# Side-chain swaps in a minibinder against phosphoglycerate mutase

The target is 2,3-bisphosphoglycerate-dependent phosphoglycerate mutase 1 from *Gloeobacter violaceus*.

Target sequence: MAHLILIRHGQSLWNAANKFTGWVDVPLSERGRAEATIASCKLRDYRVNVCFTSMLMRAIETAVITLTECDDICGGKIPIIKHEADDENWHGWDNYDGDPAAELPIYPTATLDERYYGDLQGLDKAETTAKYGKEQVQIWRRSYSVRPPGGESLEDTRKRVYPYFTNRILGHIKQGDNVLVAAHGNSLRSIIMILETLSEEEVPKVELATGVPIVYELDKAAHMLSKAVLTN

Starting binder: MIPAQIPDGYLYANIIDDGEKTTIRFILFGKKKNGKPVAFFLQLELSKFKNIDEAIEEAKKKFKEFLEK

Predicted structure:
């Protein structure tokens, strides 16, 4: 039995400004950092052995704050950001002499990046609605398979997330590791779809508040035993 | 992204260009004297430094001061 903890990054500057963000590397707002601090306190009775994030700083910062504000979450280990073994963009800096037994690895991965919004990135959501119509924007935001111009559908996002989640992340769960995943609304919807066996109609309706941990208890075969949403 | 081991722990850096300015965001990891793992966040505007190495040295200096509190 192991815990899988999912957290959508805290509020970003573009969440506060009501803009489509996607792959733009927008930082956390001050409120977003505070949300991650609160999440850490709510997780004080849990232990984490390994962490996965997107490559986007708002997810990485959320994970780091979550892991370090409450002493017991890391089990006395120091969280360390590490590269994936197959990261082709890794520049070869590997002379770190740390002690793996004393470290909690954090693995950023582009696979967990938010849905790519293509031409919508950076646009004000209200102005986009005025330009294209409420129905069209709703189709782009809430359909499983419909792509925004130049971007990804939720289905496309799930296709990149699925193999990484099932092999890399659930591999840790099957070994008895407690896992923290910090990512984004649509990339986490992809994970929740898998864990809860949601239909294509159900998954776009999943609501994910920024900075609110969702704790799954999984058996050794990685089947869901229970779910808890740690609201304020 | 710039992961690096440093004397007081570990440094992670990311460079962000928003079209108006370039910033470098640091997360520095280490332990306080009581053994508590800590993370220190710092953002610096890169144009205020001669090069990235000088910004990194400033981040290391601020982290050392943070650990000594």
């Amino acid at each position: 039995m192991a815990h899988l903890i999912l957290i959508r990054h805290g509020q970003s500057l573009w969440n506060a400004a009501n803009k489509f963000t996607g792959w733009v590397d927008v930082p956390l707002s001050e409120r977003g950092r505070a949300e991650a601090t609160i999440a850490s306190c709510k997780l004080r009775d849990y232990r984490v052995n390994v962490c996965f994030t997107s490559m986007l700083m708002r997810a990485i910062e959320t994970a780091v704050i979550t892991l370090t504000e409450c002493d017991d979450i890391c089990g006395g280990k120091i969280p360390i950001i590490k590269h994936e073994a197959d990261d082709e963009n890794w520049h070869g800096w590997d002379n770190y002499d740390g002690d793996p037994a004393a470290e909690l690895p954090i693995y950023p991965t582009a696979t967990l990046d938010e849905r790519y919004y293509g031409d919508l990135q950076g646009l004000d959501k209200a102005e986009t609605t005025a330009k294209y119509g409420k129905e069209q924007v709703q189709i782009w935001r809430r359909s499983y398979s419909v792509r925004p111009p130049g971007g990804e559908s939720l289905e496309d996002t799930r296709k990149r997330v699925y193999p990484y989640f099932t092999n890399r992340i659930l591999g840790h769960i099957k070994q008895g590791d407690n896992v923290l995943v910090a990512a984004h609304g649509n990339s986490l919807r992809s994970i929740i779809m898998i864990l809860e066996t949601l239909s294509e109609e159900e998954v776009p309706k999943v609501e994910l508040a920024t900075g609110v941990p969702i704790v799954y208890e999984l058996d050794k075969a990685a089947h869901m035993l229970s779910k808890a949403v740690l609201t304020n | 992204m710039i992961p690096a081991q440093i004397p007081d722990g570990y440094l992670y850096a990311n460079i962000i260009d928003d079209g108006e300015k370039t910033t470098i965001r640091f997360i520095l990891f280490g332990k306080k004297k009581n053994g508590k793992p800590v993370a220190f966040f710092l953002q610096l505007e890169l144009s205020k430094f001669k090069n990235i190495d000088e910004a990194i040295e400033e981040a290391k200096k601020k982290f050392k001061e943070f650990l000594e509190k």

All structures and binding outcomes here are computed predictions, untested by experiment.

## Step 1

Q: Which way does predicted binding move with the binder swaps A4F, Y10M and A39N?

A: Downward, so the start remains the running best. Two strand alanines become larger, one aromatic and one polar, while a loop loses its tyrosine ring. Neither design can be placed reliably on the target, so contacts cannot explain the drop.

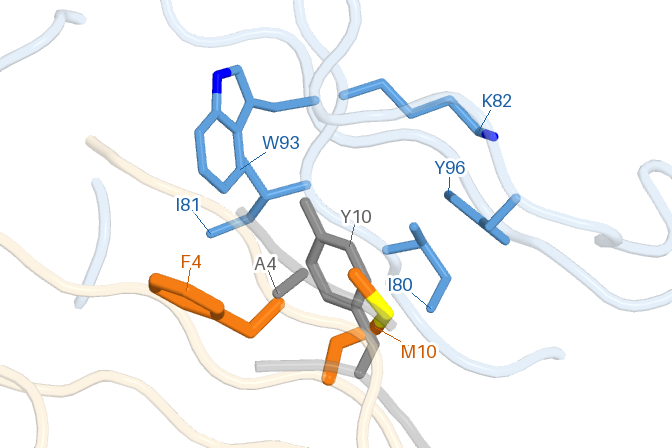
Y10M and A4F, with old side chains gray, new ones orange, and target residues including Ile80, Trp93 and Tyr96 blue. These views use one predicted model apiece and draw its polar contacts as dashes; the text counts only contacts that most of the models share.

## Step 2

Q: Is Q5V a neutral change for modelled binding?

A: Probably not; it appears detrimental and is dropped. Valine replaces a hydrogen-bonding amide in the binder's first strand with a branched hydrocarbon, but there is no dependable pose to interpret.

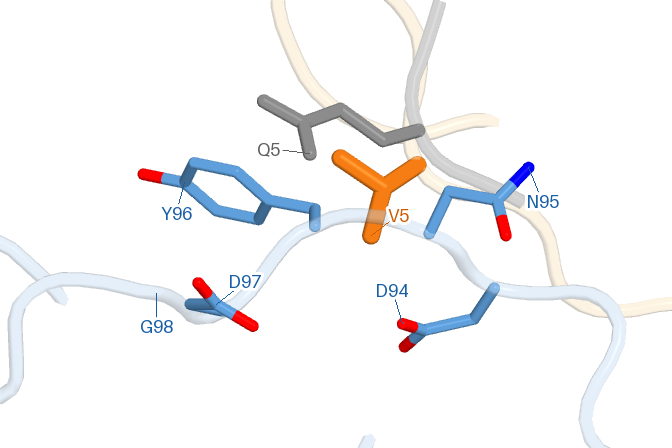
Q5V beside target Asp94, Tyr96 and Asp97.

## Step 3

Q: Does Q5K make this a better or a worse binder?

A: A worse one, by prediction, so glutamine stays. Lysine keeps a long side chain but adds positive charge. With the binder's placement still uncertain, no particular contact can be blamed.

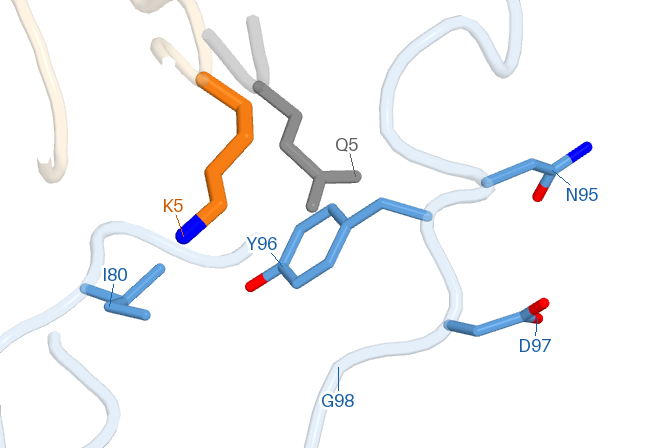
Q5K beside target Ile80, Tyr96 and Asp97.

## Step 4

Q: Where does computed binding go with Y10V, A39N and F41N?

A: Downward, and the start stands. The binder loses aromatic rings from a loop and its fourth strand. Less hydrophobic surface may matter, though no settled complex supports that inference.

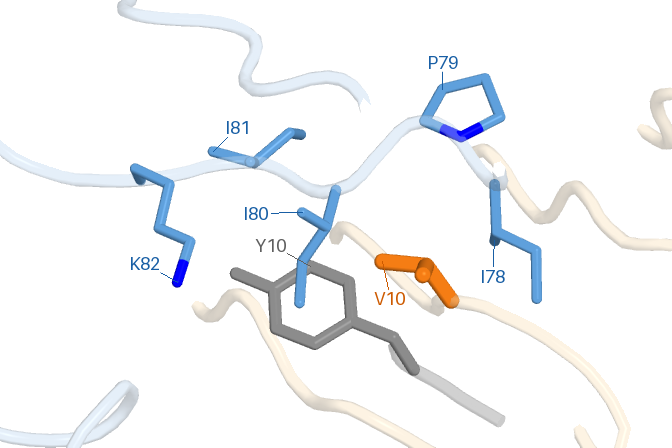
Y10V beside target Ile78, Ile80 and Ile81.

## Step 5

Q: Are I27L, P37Q and F41N together neutral?

A: No, they are predicted to be detrimental and are discarded. They reshape a hydrophobic side chain on the binder's third strand and make the fourth more polar. The pose stays unresolved, as does each swap's share in the loss.

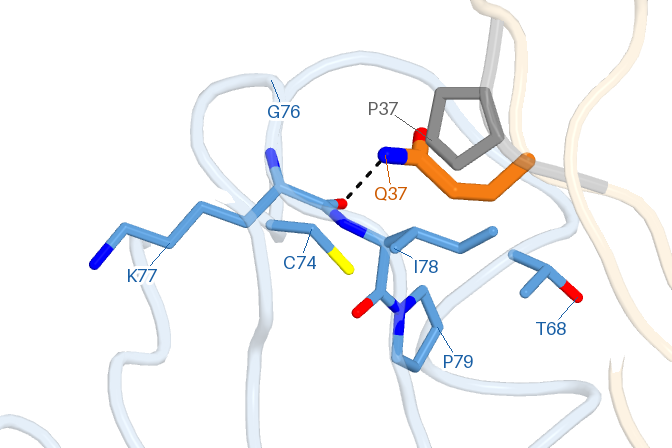
P37Q beside target Gly76, Lys77 and Ile78.

## Step 6

Q: Would you expect a better or a worse binder from Q5F?

A: Neither; predicted binding stays comparable. An aromatic ring on the first strand seems tolerated but gives the binder no definite seat. The start remains the running best.

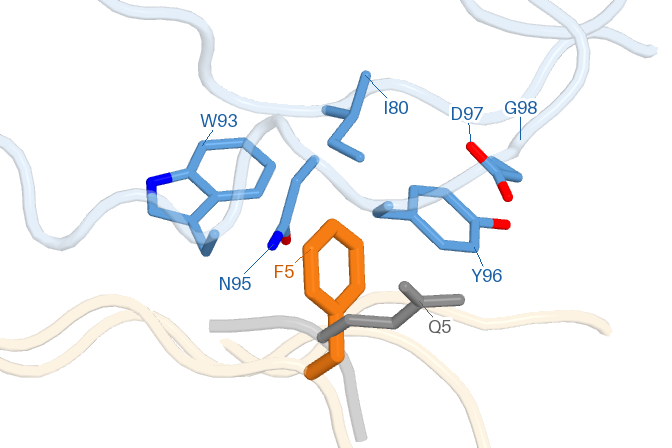
Q5F beside target Ile80, Trp93 and Tyr96.

## Step 7

Q: In which direction do P3F, I6A and R25L move predicted binding?

A: Upward, making this the running best, and a credible pose appears. Binder Phe3, on the first strand, rests against target Trp90. Binder Leu25, on the third, meets target Met57, while the new loop alanine has no lasting contact.

Leucine plausibly suits a greasy methionine better than charged arginine does. The swaps arrive together, however, so none earns individual credit.

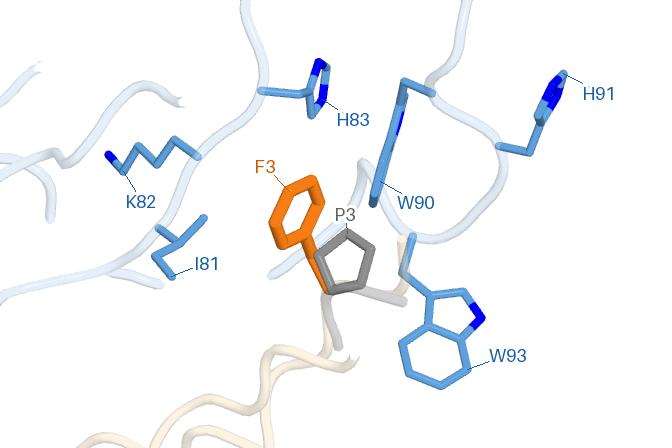
P3F beside target His83, Trp90 and Trp93.

## Step 8

Q: Is the combination of F3Q, Q5K and L28I neutral?

A: Yes, about neutral in the prediction, and it is not kept. Binder positions 3 and 5 let go of target Trp90 and Tyr96, respectively; position 28 has no regular partner before or after.

The binder also shifts. Its Ala4, Tyr12 and Ile27 leave target Trp93, Ile60 and Val64, respectively, while its Ala6 finds target His83 and Trp90 and its Asp8 reaches Trp93. These gains may offset the losses.

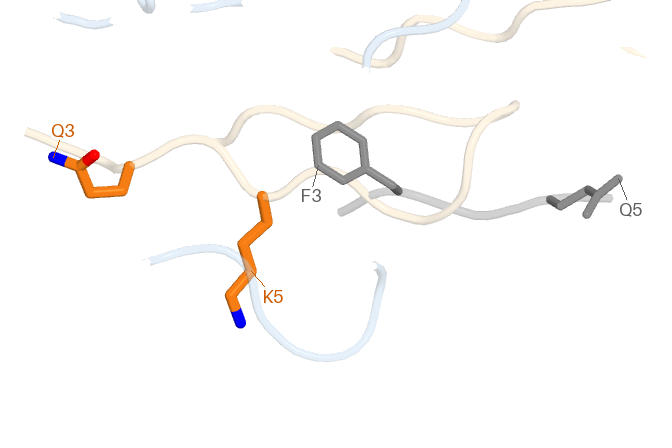
Q5K and F3Q, with the old binder laid onto the new pose and no target residue close enough to draw.

## Step 9

Q: Does Q5K alone turn the running best into a better or a worse binder?

A: A worse binder, as modelled, so it is rejected. Binder Gln5 lies against target Tyr96; with lysine, the whole pose becomes uncertain. Positive charge may suit this spot poorly, with the accompanying swaps perhaps masking the cost in step 8.

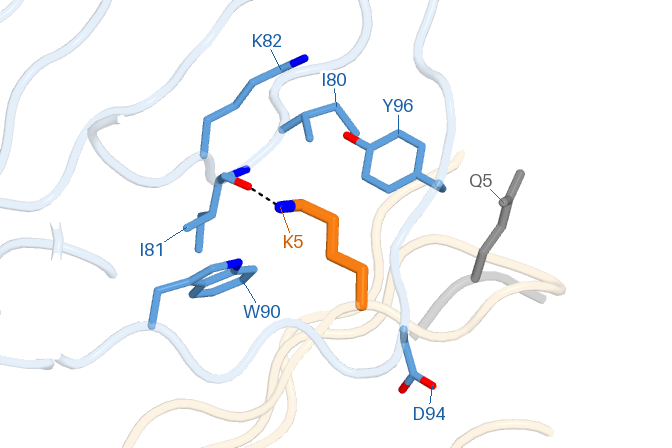
Q5K near target Trp90 and Tyr96, with the old binder laid onto the new pose.

## Step 10

Q: Which way does N14K move computed binding?

A: Nowhere; it stays about flat, and asparagine is retained. On the binder's second strand, Asn14 hydrogen-bonds to target Asp25. Lysine makes a salt bridge there, hydrogen-bonds to the target's Met55 backbone and touches its Met57.

Elsewhere, binder Ala4 engages the target loop from Trp90 to Gly92, but binder Tyr12, Lys31 and Pro37 lose target Met57, Gly76 and Lys77, respectively. The exchange apparently evens out.

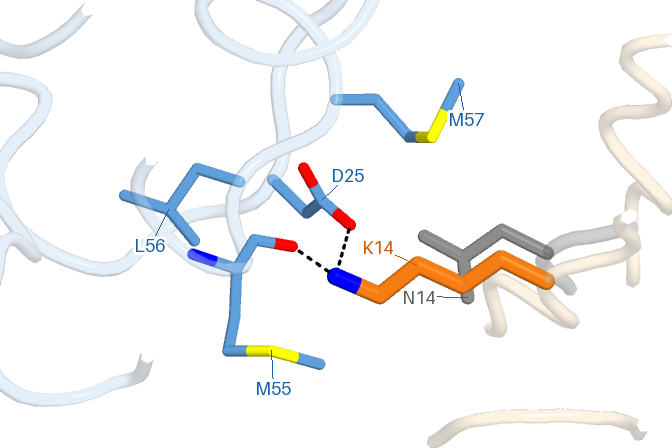
N14K beside target Asp25, Met55 and Met57.

## Step 11

Q: Do Q5K, I16V and F26A amount to a neutral change?

A: No, predicted binding suffers, and the running best is unchanged. The pose that sets binder Gln5 on target Tyr96 and binder Ile16 on target Asp25 gives way to uncertainty. Q5K is already harmful alone. Binder Phe26 has no consistent target contact, though removing its ring might disturb the fold.

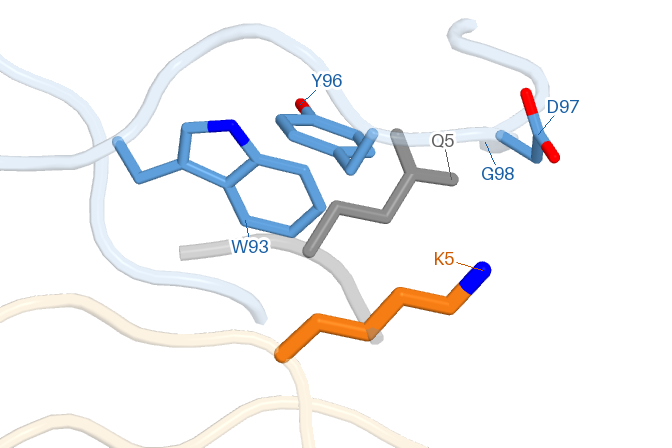
Q5K beside target Trp93, Tyr96 and Asp97.

## Step 12

Q: Is the binder better or worse with F3Q alone?

A: Better, by prediction, and it becomes the running best. Binder Gln3 still leans on target Trp90 and adds a hydrogen bond to the target's Met55 backbone, which a phenylalanine side chain cannot offer. Binder Tyr10 gains target Ile78, and binder Asn14 replaces Tyr12 against target Met57.

Combining packing with a polar bond probably helps, but context matters: in step 8, the same glutamine finds no stable partner.

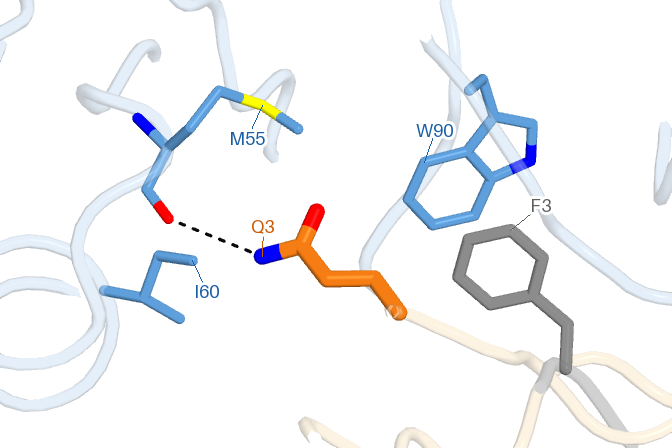
F3Q near target Met55, Ile60 and Trp90, with the old binder laid onto the new pose.

## Step 13

Q: Where does modelled binding go with Y12W?

A: Upward, and the swap joins the running best. On the binder's second strand, Tyr12 touches only target Ile81. Tryptophan keeps that contact, reaches the target's helical Met57 and Ile60, and hydrogen-bonds to its His83. The larger ring likely covers this hydrophobic patch more fully while still offering a hydrogen-bond donor.

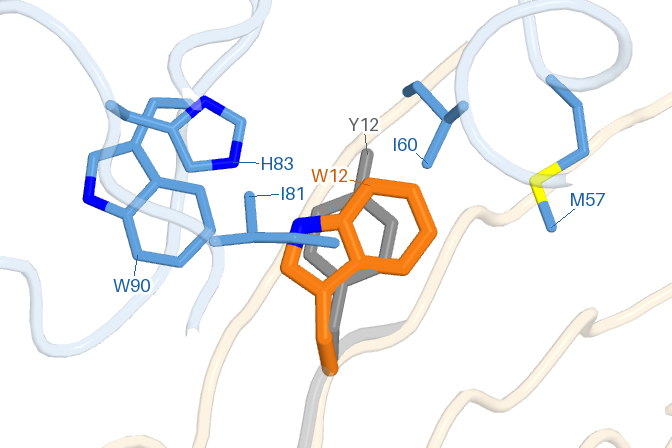
Y12W beside target Met57, Ile60, Ile81 and His83.

## Step 14

Q: Are Q3K, K31R and F41E neutral as far as binding goes?

A: No, they are predicted to be severely detrimental and are dropped. No trustworthy pose survives. Beforehand, binder Gln3 engages target Met55, His83, Trp90 and His91, and binder Lys31 meets target Ile78 and the Gly76 backbone. Binder Phe41 covers target Glu61, Val64 and Ile65.

Glutamate at position 41 would put negative charge beside an acid and hydrophobic side chains. That is a plausible cause, but no swap is isolated.

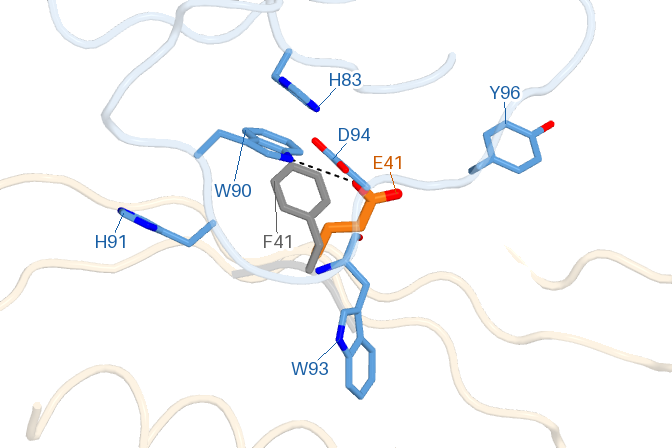
F41E near target His83, Trp90 and Trp93, with the old binder laid onto the new pose.

## What the target wants

The overall best design comes from step 13: MIQAQAPDGYLWANIIDDGEKTTILFILFGKKKNGKPVAFFLQLELSKFKNIDEAIEEAKKKFKEFLEK

It carries P3Q, I6A, Y12W and R25L. Its predicted binding is far better than the start's, with moderate confidence in the interface.

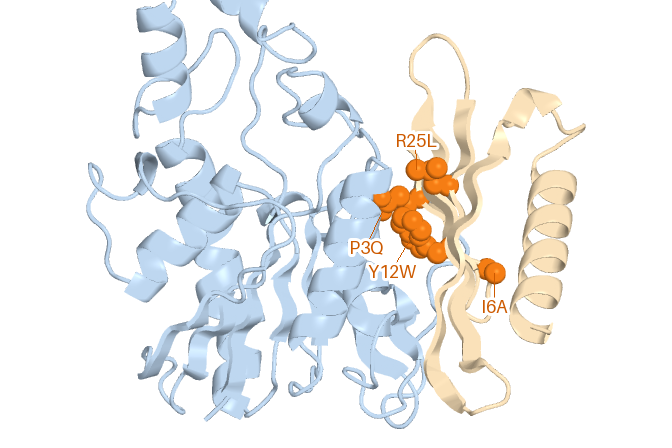
The final complex, with the target pale blue, the binder pale orange and side chains that differ from the start as orange spheres.

The predictions favor hydrophobic strand residues over the target's Met57, Ile60, Val64 and Ile81. Tryptophan at binder position 12 has direct support, whereas Leu25 helps only as part of a tested group. Binder Ile27, Phe29 and Phe41 extend that face, though none is tested alone.

Toward the target's loops, the predictions favor uncharged amides that both pack and hydrogen-bond. Binder Gln3 spans target Met55 and Trp90, and binder Gln5 now meets target Trp90 and the Ile81 backbone. Binder position 14 accepts asparagine or lysine opposite target Asp25.

They disfavor lysine at binder position 5 and, less certainly, polar or acidic replacements for Phe41, which appear only in combinations but fare worse each time.